The surface this binder covers is one face of a helix and a neighbouring loop rich in proline and isoleucine, with polar and charged side chains around the rim. It belongs to an archaeal methylated-DNA--[protein]-cysteine S-methyltransferase, a DNA repair enzyme.

Target sequence: MRENKLRRSSNRQILATLEGYGLTEFQTAVLKATLSIPKGETRTYKQIASLVGRPRAYRAVGTALKNNPLPIIIPCHRVIRSDGETGNYNGTGRSGRLKKIKLLKMEGAL

Starting sequence of the 69-residue minibinder: QSLRLRMFFLKALSILQQLGVPLENMTVDVARRQYEKVMRENGVDPAKYASIVEEDSKEMVEMYYDIMQ

Predicted starting complex, target first:
Amino acid sequence: MRENKLRRSSNRQILATLEGYGLTEFQTAVLKATLSIPKGETRTYKQIASLVGRPRAYRAVGTALKNNPLPIIIPCHRVIRSDGETGNYNGTGRSGRLKKIKLLKMEGAL
Amino acid sequence: QSLRLRMFFLKALSILQQLGVPLENMTVDVARRQYEKVMRENGVDPAKYASIVEEDSKEMVEMYYDIMQ
């Protein structure tokens, strides 16, 4: 479909610009995996950690997502805890968690 | 040079999404102002790249609509 080709092209541009941020290989892999989460879906920190080949590194996934240079474009809000809690958003406390819940509801993921 | 401007473009787009600009208010002027702001914050004079900024601002509006729908 034409829309799918446009989204894939934009993702390649997004991933190419990440090289300009001086990110570690691990952080880049986490953001790449996160970029692939469709609107309306979620993944757990553990699922992302497994996907990037470091299944026990779920706390490090959290840190990588906290330092996401392009929030919403790279949808770190779609990554949640294994117990179903949304977790914090962009390193912010309660107000960040409320924003994450709002984003997920608007996307139909909650 | 082109990569650096694309980084500023995506940062501006991300900021506009985080602000929650309503689709009816997401114009080329709004995109241009945010893009130019990010450029200036990073020491880049937007006037030097005026035609690129204008074309990128039109693209930013298109991407905003595609992403936010």
């Amino acid at each position: 479909m034409r829309e799918n080709k446009l989204r894939r092209s934009s993702n390649r541009q997004i991933l190419a610009t990440l090289e300009g941020y001086g990110l570690t290989e691990f952080q880049t892999a986490v953001l790449k995996a996160t970029l692939s989460i469709p609107k309306g879906e979620t993944r757990t920190y553990k699922q992302i950690a497994s996907l990037v080949g470091r299944p026990r590194a779920y706390r490090a996934v959290g840190t990588a997502l906290k330092n996401n240079p392009l929030p919403i474009i790279i949808p770190c809000h779609r990554v949640i805890r294994s117990d179903g809690e949304t977790g914090n958003y962009n390193g912010t406390g309660r107000s960040g968690r409320l924003k994450k819940i709002k984003l997920l509801k608007m996307e139909g993921a909650l | 040079q082109s990569l650096r401007l694309r980084m500023f473009f995506l940062k501006a787009l991300s900021i506009l999404q985080q602000l929650g600009v309503p689709l009816e208010n997401m114009t080329v002027d709004v995109a241009r102002r945010q893009y130019e702001k990010v450029m200036r914050e990073n020491g880049v004079d937007p006037a030097k790249y005026a035609s690129i900024v204008e074309e990128d601002s039109k693209e930013m509006v298109e991407m905003y609509y595609d992403i936010m729908q």

Every structure and outcome here is computed, with nothing measured in a laboratory. At the start, the binder's first helix lies across target Ile14, Thr17, Gly20, Tyr21 and the loop from Pro69 to Ile73, while its third helix reaches target Leu6 and Ser10. Each design is built on, and compared with, the best so far, called the working design.

The first replacement is p.Leu10Met, at a first-helix leucine resting on target Ile14, Thr17 and Leu70. Predicted affinity climbs, and this becomes the working design. Methionine keeps those partners and adds target Gln13, while binder Asp66 gains a hydrogen bond to target Ser10. The longer, flexible side chain probably fits this largely nonpolar patch more closely.

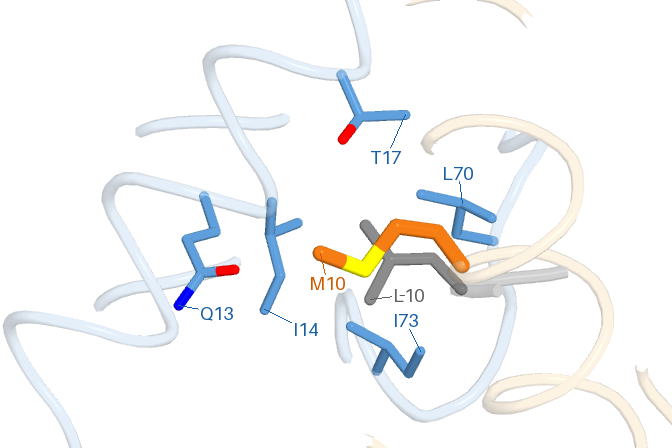
p.Leu10Met beside target Gln13, Ile14, Thr17, Leu70 and Ile73, with the old side chain gray, the new one orange and target residues blue. The close-ups each come from a single predicted structure, whose polar contacts are dashed; the text goes by what most predictions agree on, which may be fewer bonds.

Next, p.Gln18Glu and p.Glu62Asp alter a first-helix glutamine lying against target Pro71 and Ile72 and a third-helix glutamate with no lasting target contact. Relative to the working design, predicted binding is about unchanged, and neither is kept. Glu18 hydrogen-bonds to target Tyr89 and forms a salt bridge with target Lys99, while Asp62 stays clear. The polar gains may only offset the lost packing.

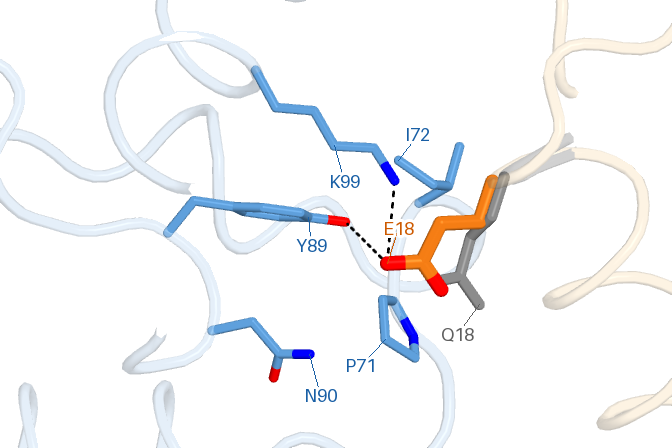
p.Gln18Glu with target Pro71, Ile72, Tyr89 and Lys99.

With p.Lys48Glu, the charge reverses at a third-helix position that has no regular partner on the target. The prediction is a regression, so Lys48 stays. Glu48 pairs with target Lys39, but the binder sits in a different pose, which suggests that the salt bridge comes at the expense of a better arrangement.

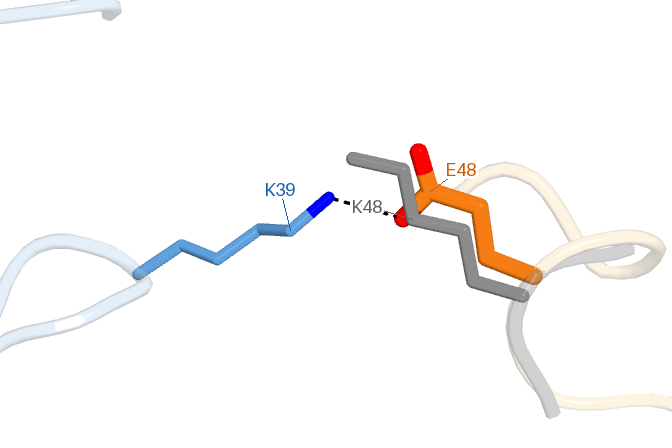
p.Lys48Glu and target Lys39, with the old binder laid onto the new pose.

Two third-helix replacements follow, p.Glu59Trp and p.Asp66Asn. Glu59 grazes target Gln13, while Asp66 touches target Leu6 and hydrogen-bonds to target Ser10 and the Arg7 backbone. Predicted affinity slips, and both are dropped. Trp59 gains contact with target Leu6 and Gln13, but Asn66 retains only Leu6. Losing the carboxylate's hydrogen bonds is a plausible cause, though the tryptophan may share responsibility.

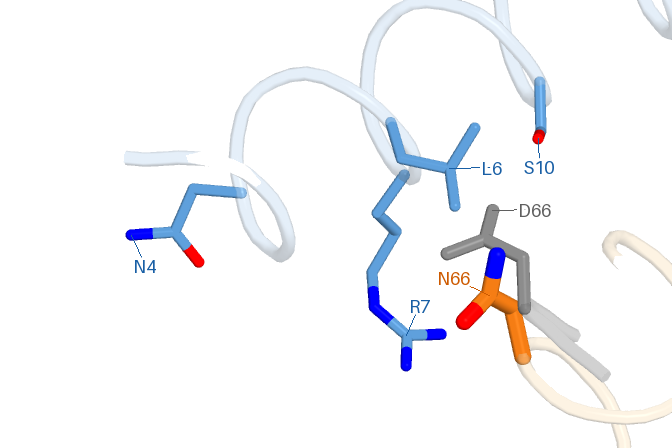
p.Asp66Asn with target Asn4, Leu6, Arg7 and Ser10.

On its own, p.Gln18Glu again changes the glutamine beside target Pro71 and Ile72. Modelled binding holds about level, and Gln18 remains. The glutamate touches target Ile72 and again engages Tyr89 and Lys99. A solvent-exposed salt bridge often repays little more than the cost of shedding water, which may be the case here.

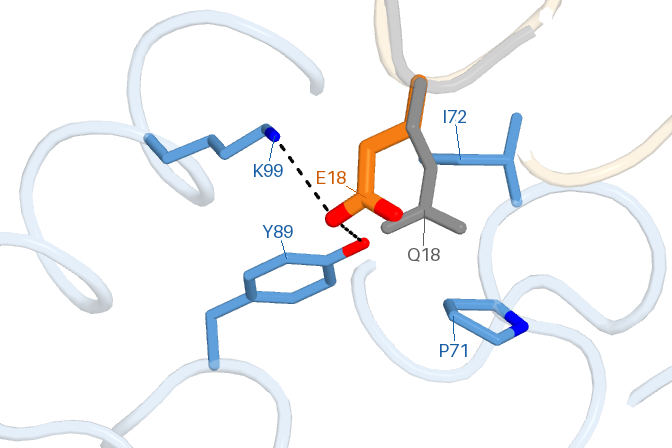
p.Gln18Glu with target Pro71, Ile72, Tyr89 and Lys99.

The pair p.Met7Val and p.Ser14Trp falls in the first helix. Met7 covers target Thr17, Gly20 and Tyr21, and Ser14 nestles against target Leu70 and Ile73, hydrogen-bonding to the Pro71 backbone. The result is a large predicted regression, and both are discarded. The binder cannot be placed reliably, so new contacts are unknown. Valine may be too short or tryptophan too bulky, and the two effects cannot be separated.

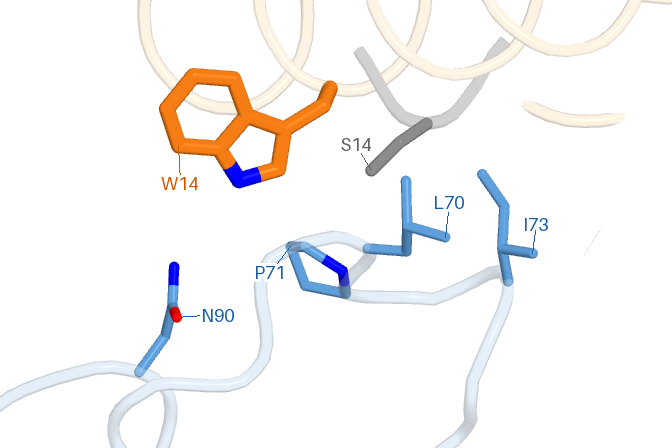
p.Ser14Trp with target Leu70, Pro71, Ile73 and Asn90.

In p.Lys11Arg with p.Met68Leu, the first-helix lysine hydrogen-bonds to the backbone of target Pro69, and the third-helix methionine brushes target Lys39. Predicted affinity is roughly preserved, and the working design stands. Arg11 only skims the target loop, while Leu68 bonds to target Lys39 through its backbone. The lysine's bond may be dispensable, or the two changes may cancel.

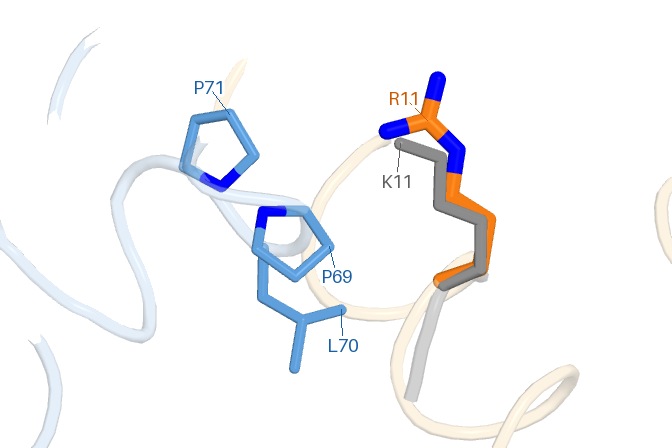
p.Lys11Arg with target Pro69, Leu70 and Pro71.

Then come p.Gln18Tyr, beside target Pro71 and Ile72, and p.Ile67Arg, at a third-helix residue resting on target Ile73. Predicted binding deteriorates sharply, and neither is retained. Tyr18 meets target Ile72 and Lys99, and Arg67 bonds to the target Ile73 backbone, but binder Met63 and Asp66 lose contacts with target Leu6, Arg7 and Ser10. Either larger side chain could be levering the third helix away.

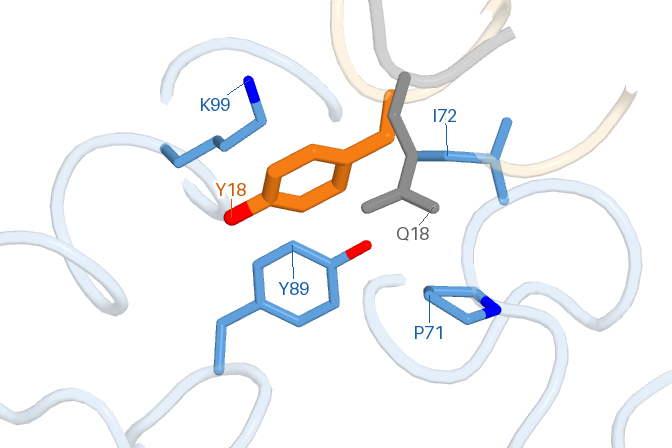
p.Gln18Tyr with target Pro71, Ile72, Tyr89 and Lys99.

The replacements p.Gln17Leu and p.Gly20Lys sit near the end of the first helix. Gln17 touches target Ile72 and hydrogen-bonds to the Ile73 backbone, while binder Gly20, in the following loop, has no persistent contact. The prediction is a large improvement, and both enter the working design. Leu17 lies against both target isoleucines, and Lys20 lightly reaches target Lys102, Leu103 and Met106. A hydrocarbon side chain should suit the isoleucines better than an amide, but neither replacement is tested alone.

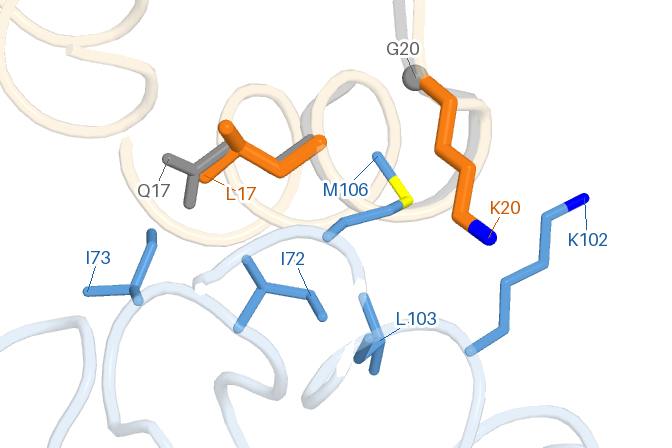
p.Gln17Leu and p.Gly20Lys with target Ile72, Ile73, Lys102, Leu103 and Met106.

With p.Glu59Gln, a third-helix residue now hydrogen-bonded to target Gln13 loses its charge. Predicted affinity stays about the same, and the replacement is set aside. Gln59 makes the same bond, although binder Arg6 loses its own to that residue. The charge appears unnecessary.

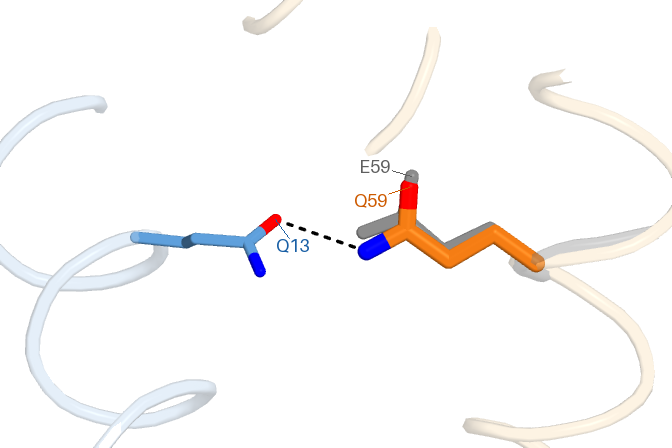
p.Glu59Gln with target Gln13.

At the binder's tail, p.Ile67Ala and p.Gln69Asp change an isoleucine in light contact with target Arg7 and Ile73 and a glutamine whose backbone bonds to target Lys39. Modelled binding deteriorates, so both originals stay. Ala67 falls out of contact, Asp69 scarcely reaches target Lys39, and binder Leu17 loses target Ile73. Thinner cover over that isoleucine may matter, though either replacement could be responsible.

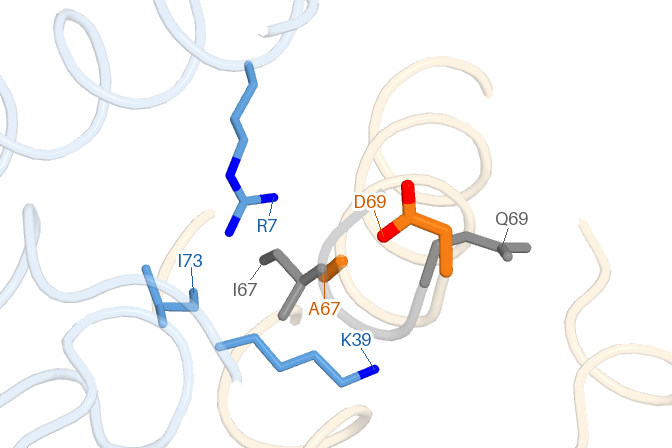
p.Gln69Asp and p.Ile67Ala with target Arg7, Lys39 and Ile73.

Now p.Glu59Gln, at the partner of target Gln13, is combined with p.Asp66Glu, at an aspartate salt-bridged to target Arg7. This is a predicted improvement, and both are carried forward. Gln59 keeps its bond, while Glu66 lies against target Leu6 and Arg7 and hydrogen-bonds to Ser10 and the Arg7 backbone. Since p.Glu59Gln alone makes little difference, the gain probably comes from glutamate's extra methylene letting the carboxylate settle at the start of the target helix.

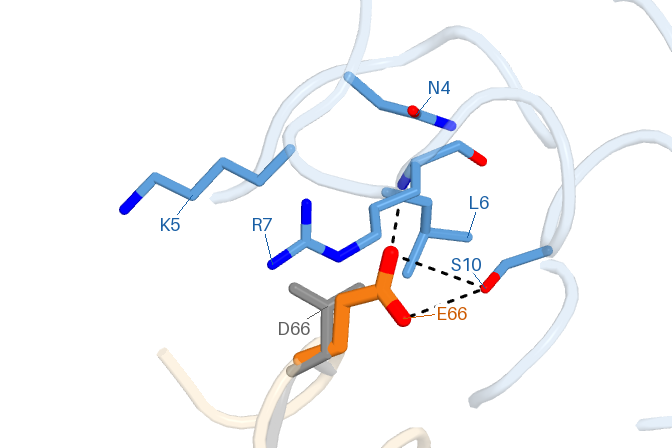
p.Asp66Glu with target Asn4, Lys5, Leu6, Arg7 and Ser10.

With p.Gln18Leu, a glutamine that now touches only target Pro71 becomes nonpolar. Predicted affinity slips, and Gln18 is retained. Leucine contacts target Ile72 instead. As glutamine and glutamate perform alike, this rim position seems to prefer a flexible, polar side chain.

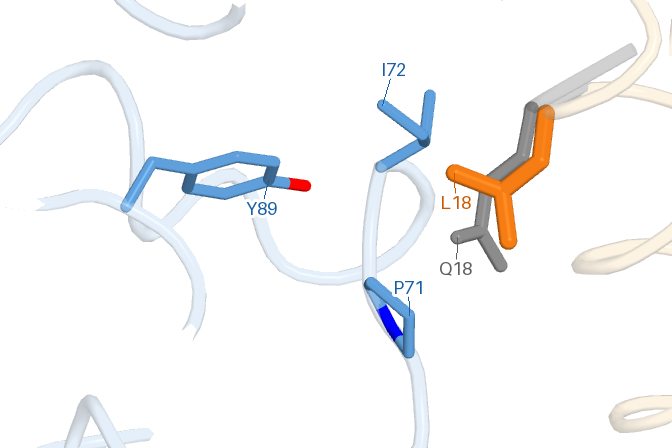
p.Gln18Leu with target Pro71, Ile72 and Tyr89.

The next design joins p.Gln18Glu, beside target Pro71, with p.Glu66Asp, at the glutamate engaging target Leu6, Arg7 and Ser10. Predicted binding deteriorates, and both are dropped. Glu18 adds target Ile72 and Tyr89, while Asp66 exchanges its hydrogen bonds to Ser10 and the Arg7 backbone for a salt bridge with Arg7. The shorter acid is the likelier cause, since p.Gln18Glu is neutral in an earlier background.

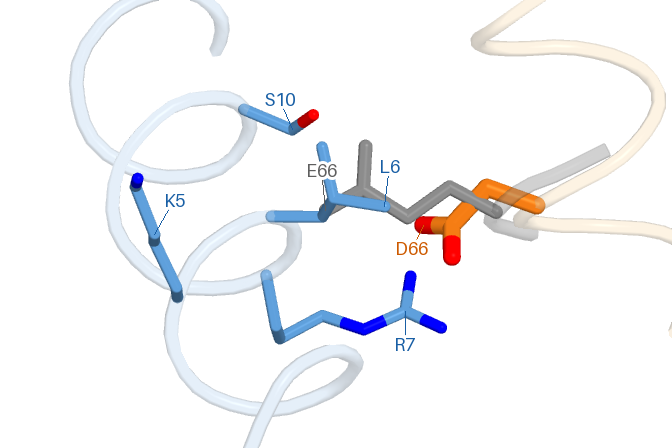
p.Glu66Asp with target Lys5, Leu6, Arg7 and Ser10.

In p.Ser14Asp, the outgoing serine bonds to the target Pro71 backbone and touches target Ile73. The prediction is a regression, and serine stays. Aspartate bonds to the backbones of target Ile72 and Ile73, but binder Leu17, Gln18 and Lys20 each lose a contact. Burying a charge against this hydrophobic loop probably costs more than the bonds return.

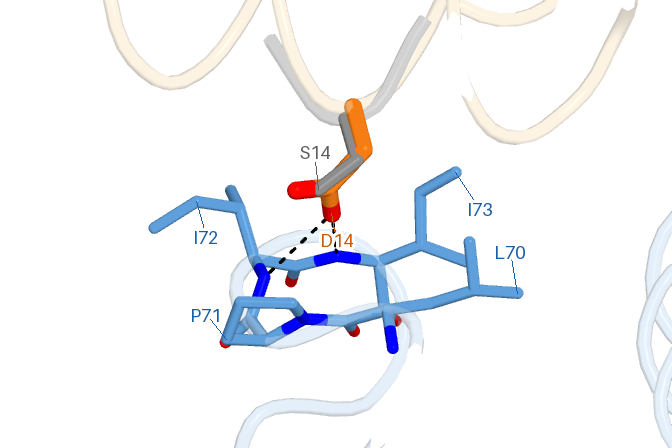
p.Ser14Asp with target Leu70, Pro71, Ile72 and Ile73.

The isomeric replacement p.Leu17Ile changes the leucine covering target Ile72 and Ile73. Predicted affinity falls, and Leu17 is kept. Isoleucine has the same partners, yet binder Ser14 loses its hydrogen bond and its packing, and Gln18 leaves target Pro71. Branching close to the backbone may disturb how the helix seats on the loop.

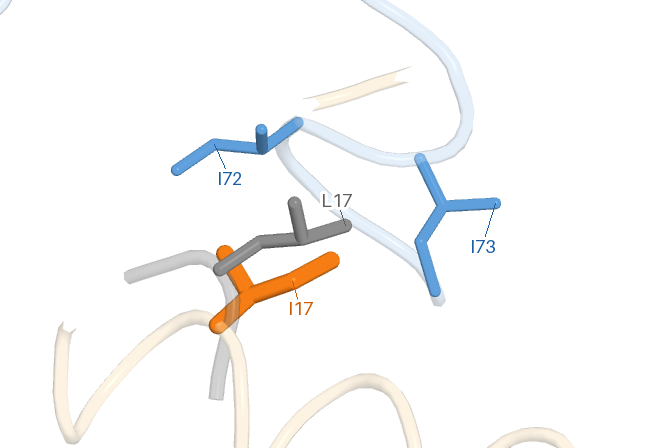
p.Leu17Ile with target Ile72 and Ile73.

The pair p.Met10Leu and p.Gln59Glu restores two starting residues, where methionine spans target Gln13, Ile14, Thr17 and Leu70 and glutamine bonds to Gln13. Modelled binding deteriorates, and neither is adopted. Leu10 trades target Gln13 for Ile73, and Glu59 makes no stable contact. The earlier single replacements point to the loss of methionine as the likelier reason.

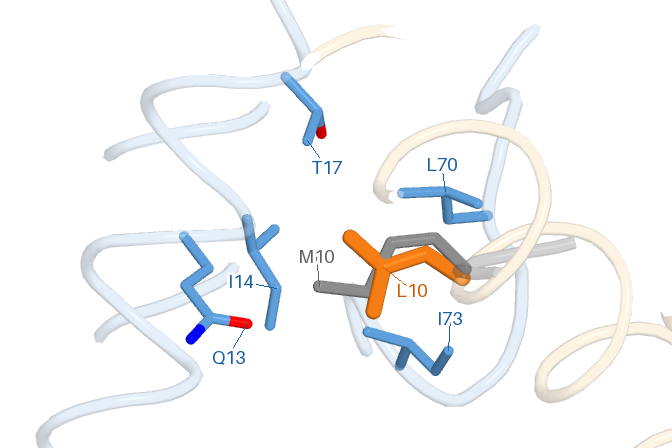
p.Met10Leu with target Gln13, Ile14, Thr17, Leu70 and Ile73.

The best design overall carries p.Leu10Met, p.Gln17Leu, p.Gly20Lys, p.Glu59Gln and p.Asp66Glu. It is predicted to bind far better than the starting binder, with a confidently modelled interface.

Final sequence: QSLRLRMFFMKALSILLQLKVPLENMTVDVARRQYEKVMRENGVDPAKYASIVEEDSKQMVEMYYEIMQ

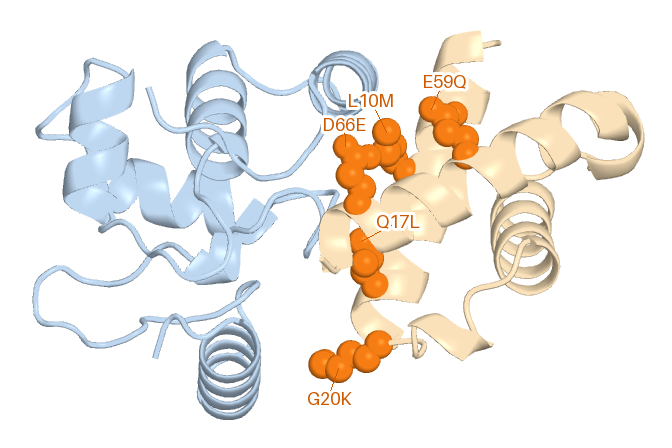
The final complex, with the target pale blue, the binder pale orange and side chains that differ from the start as orange spheres.

Against this target, the predictions favor a hydrophobic first-helix face, with flexible Met10 over target Ile14, Thr17 and Leu70, and leucine rather than isoleucine at binder position 17 over target Ile72 and Ile73. Between them, small, uncharged Ser14 bonds to the target Pro71 backbone. Binder Met7, over target Gly20 and Tyr21, and Lys20, beside target Met106, extend this face, though their separate contributions are unknown.

On the third helix, the predictions favor glutamate at position 66, long enough to reach target Ser10 and the Arg7 backbone. At the rim, binder positions 18 and 59 accept glutamine or glutamate. They disfavor charge at position 14, leucine at 18 and glutamate at 48, and, on evidence from paired replacements only, large aromatics at 14, 18 or 59 and the loss of Ile67. Added salt bridges bring no predicted gain here, so a new polar contact is best judged by whether the neighbouring packing survives it.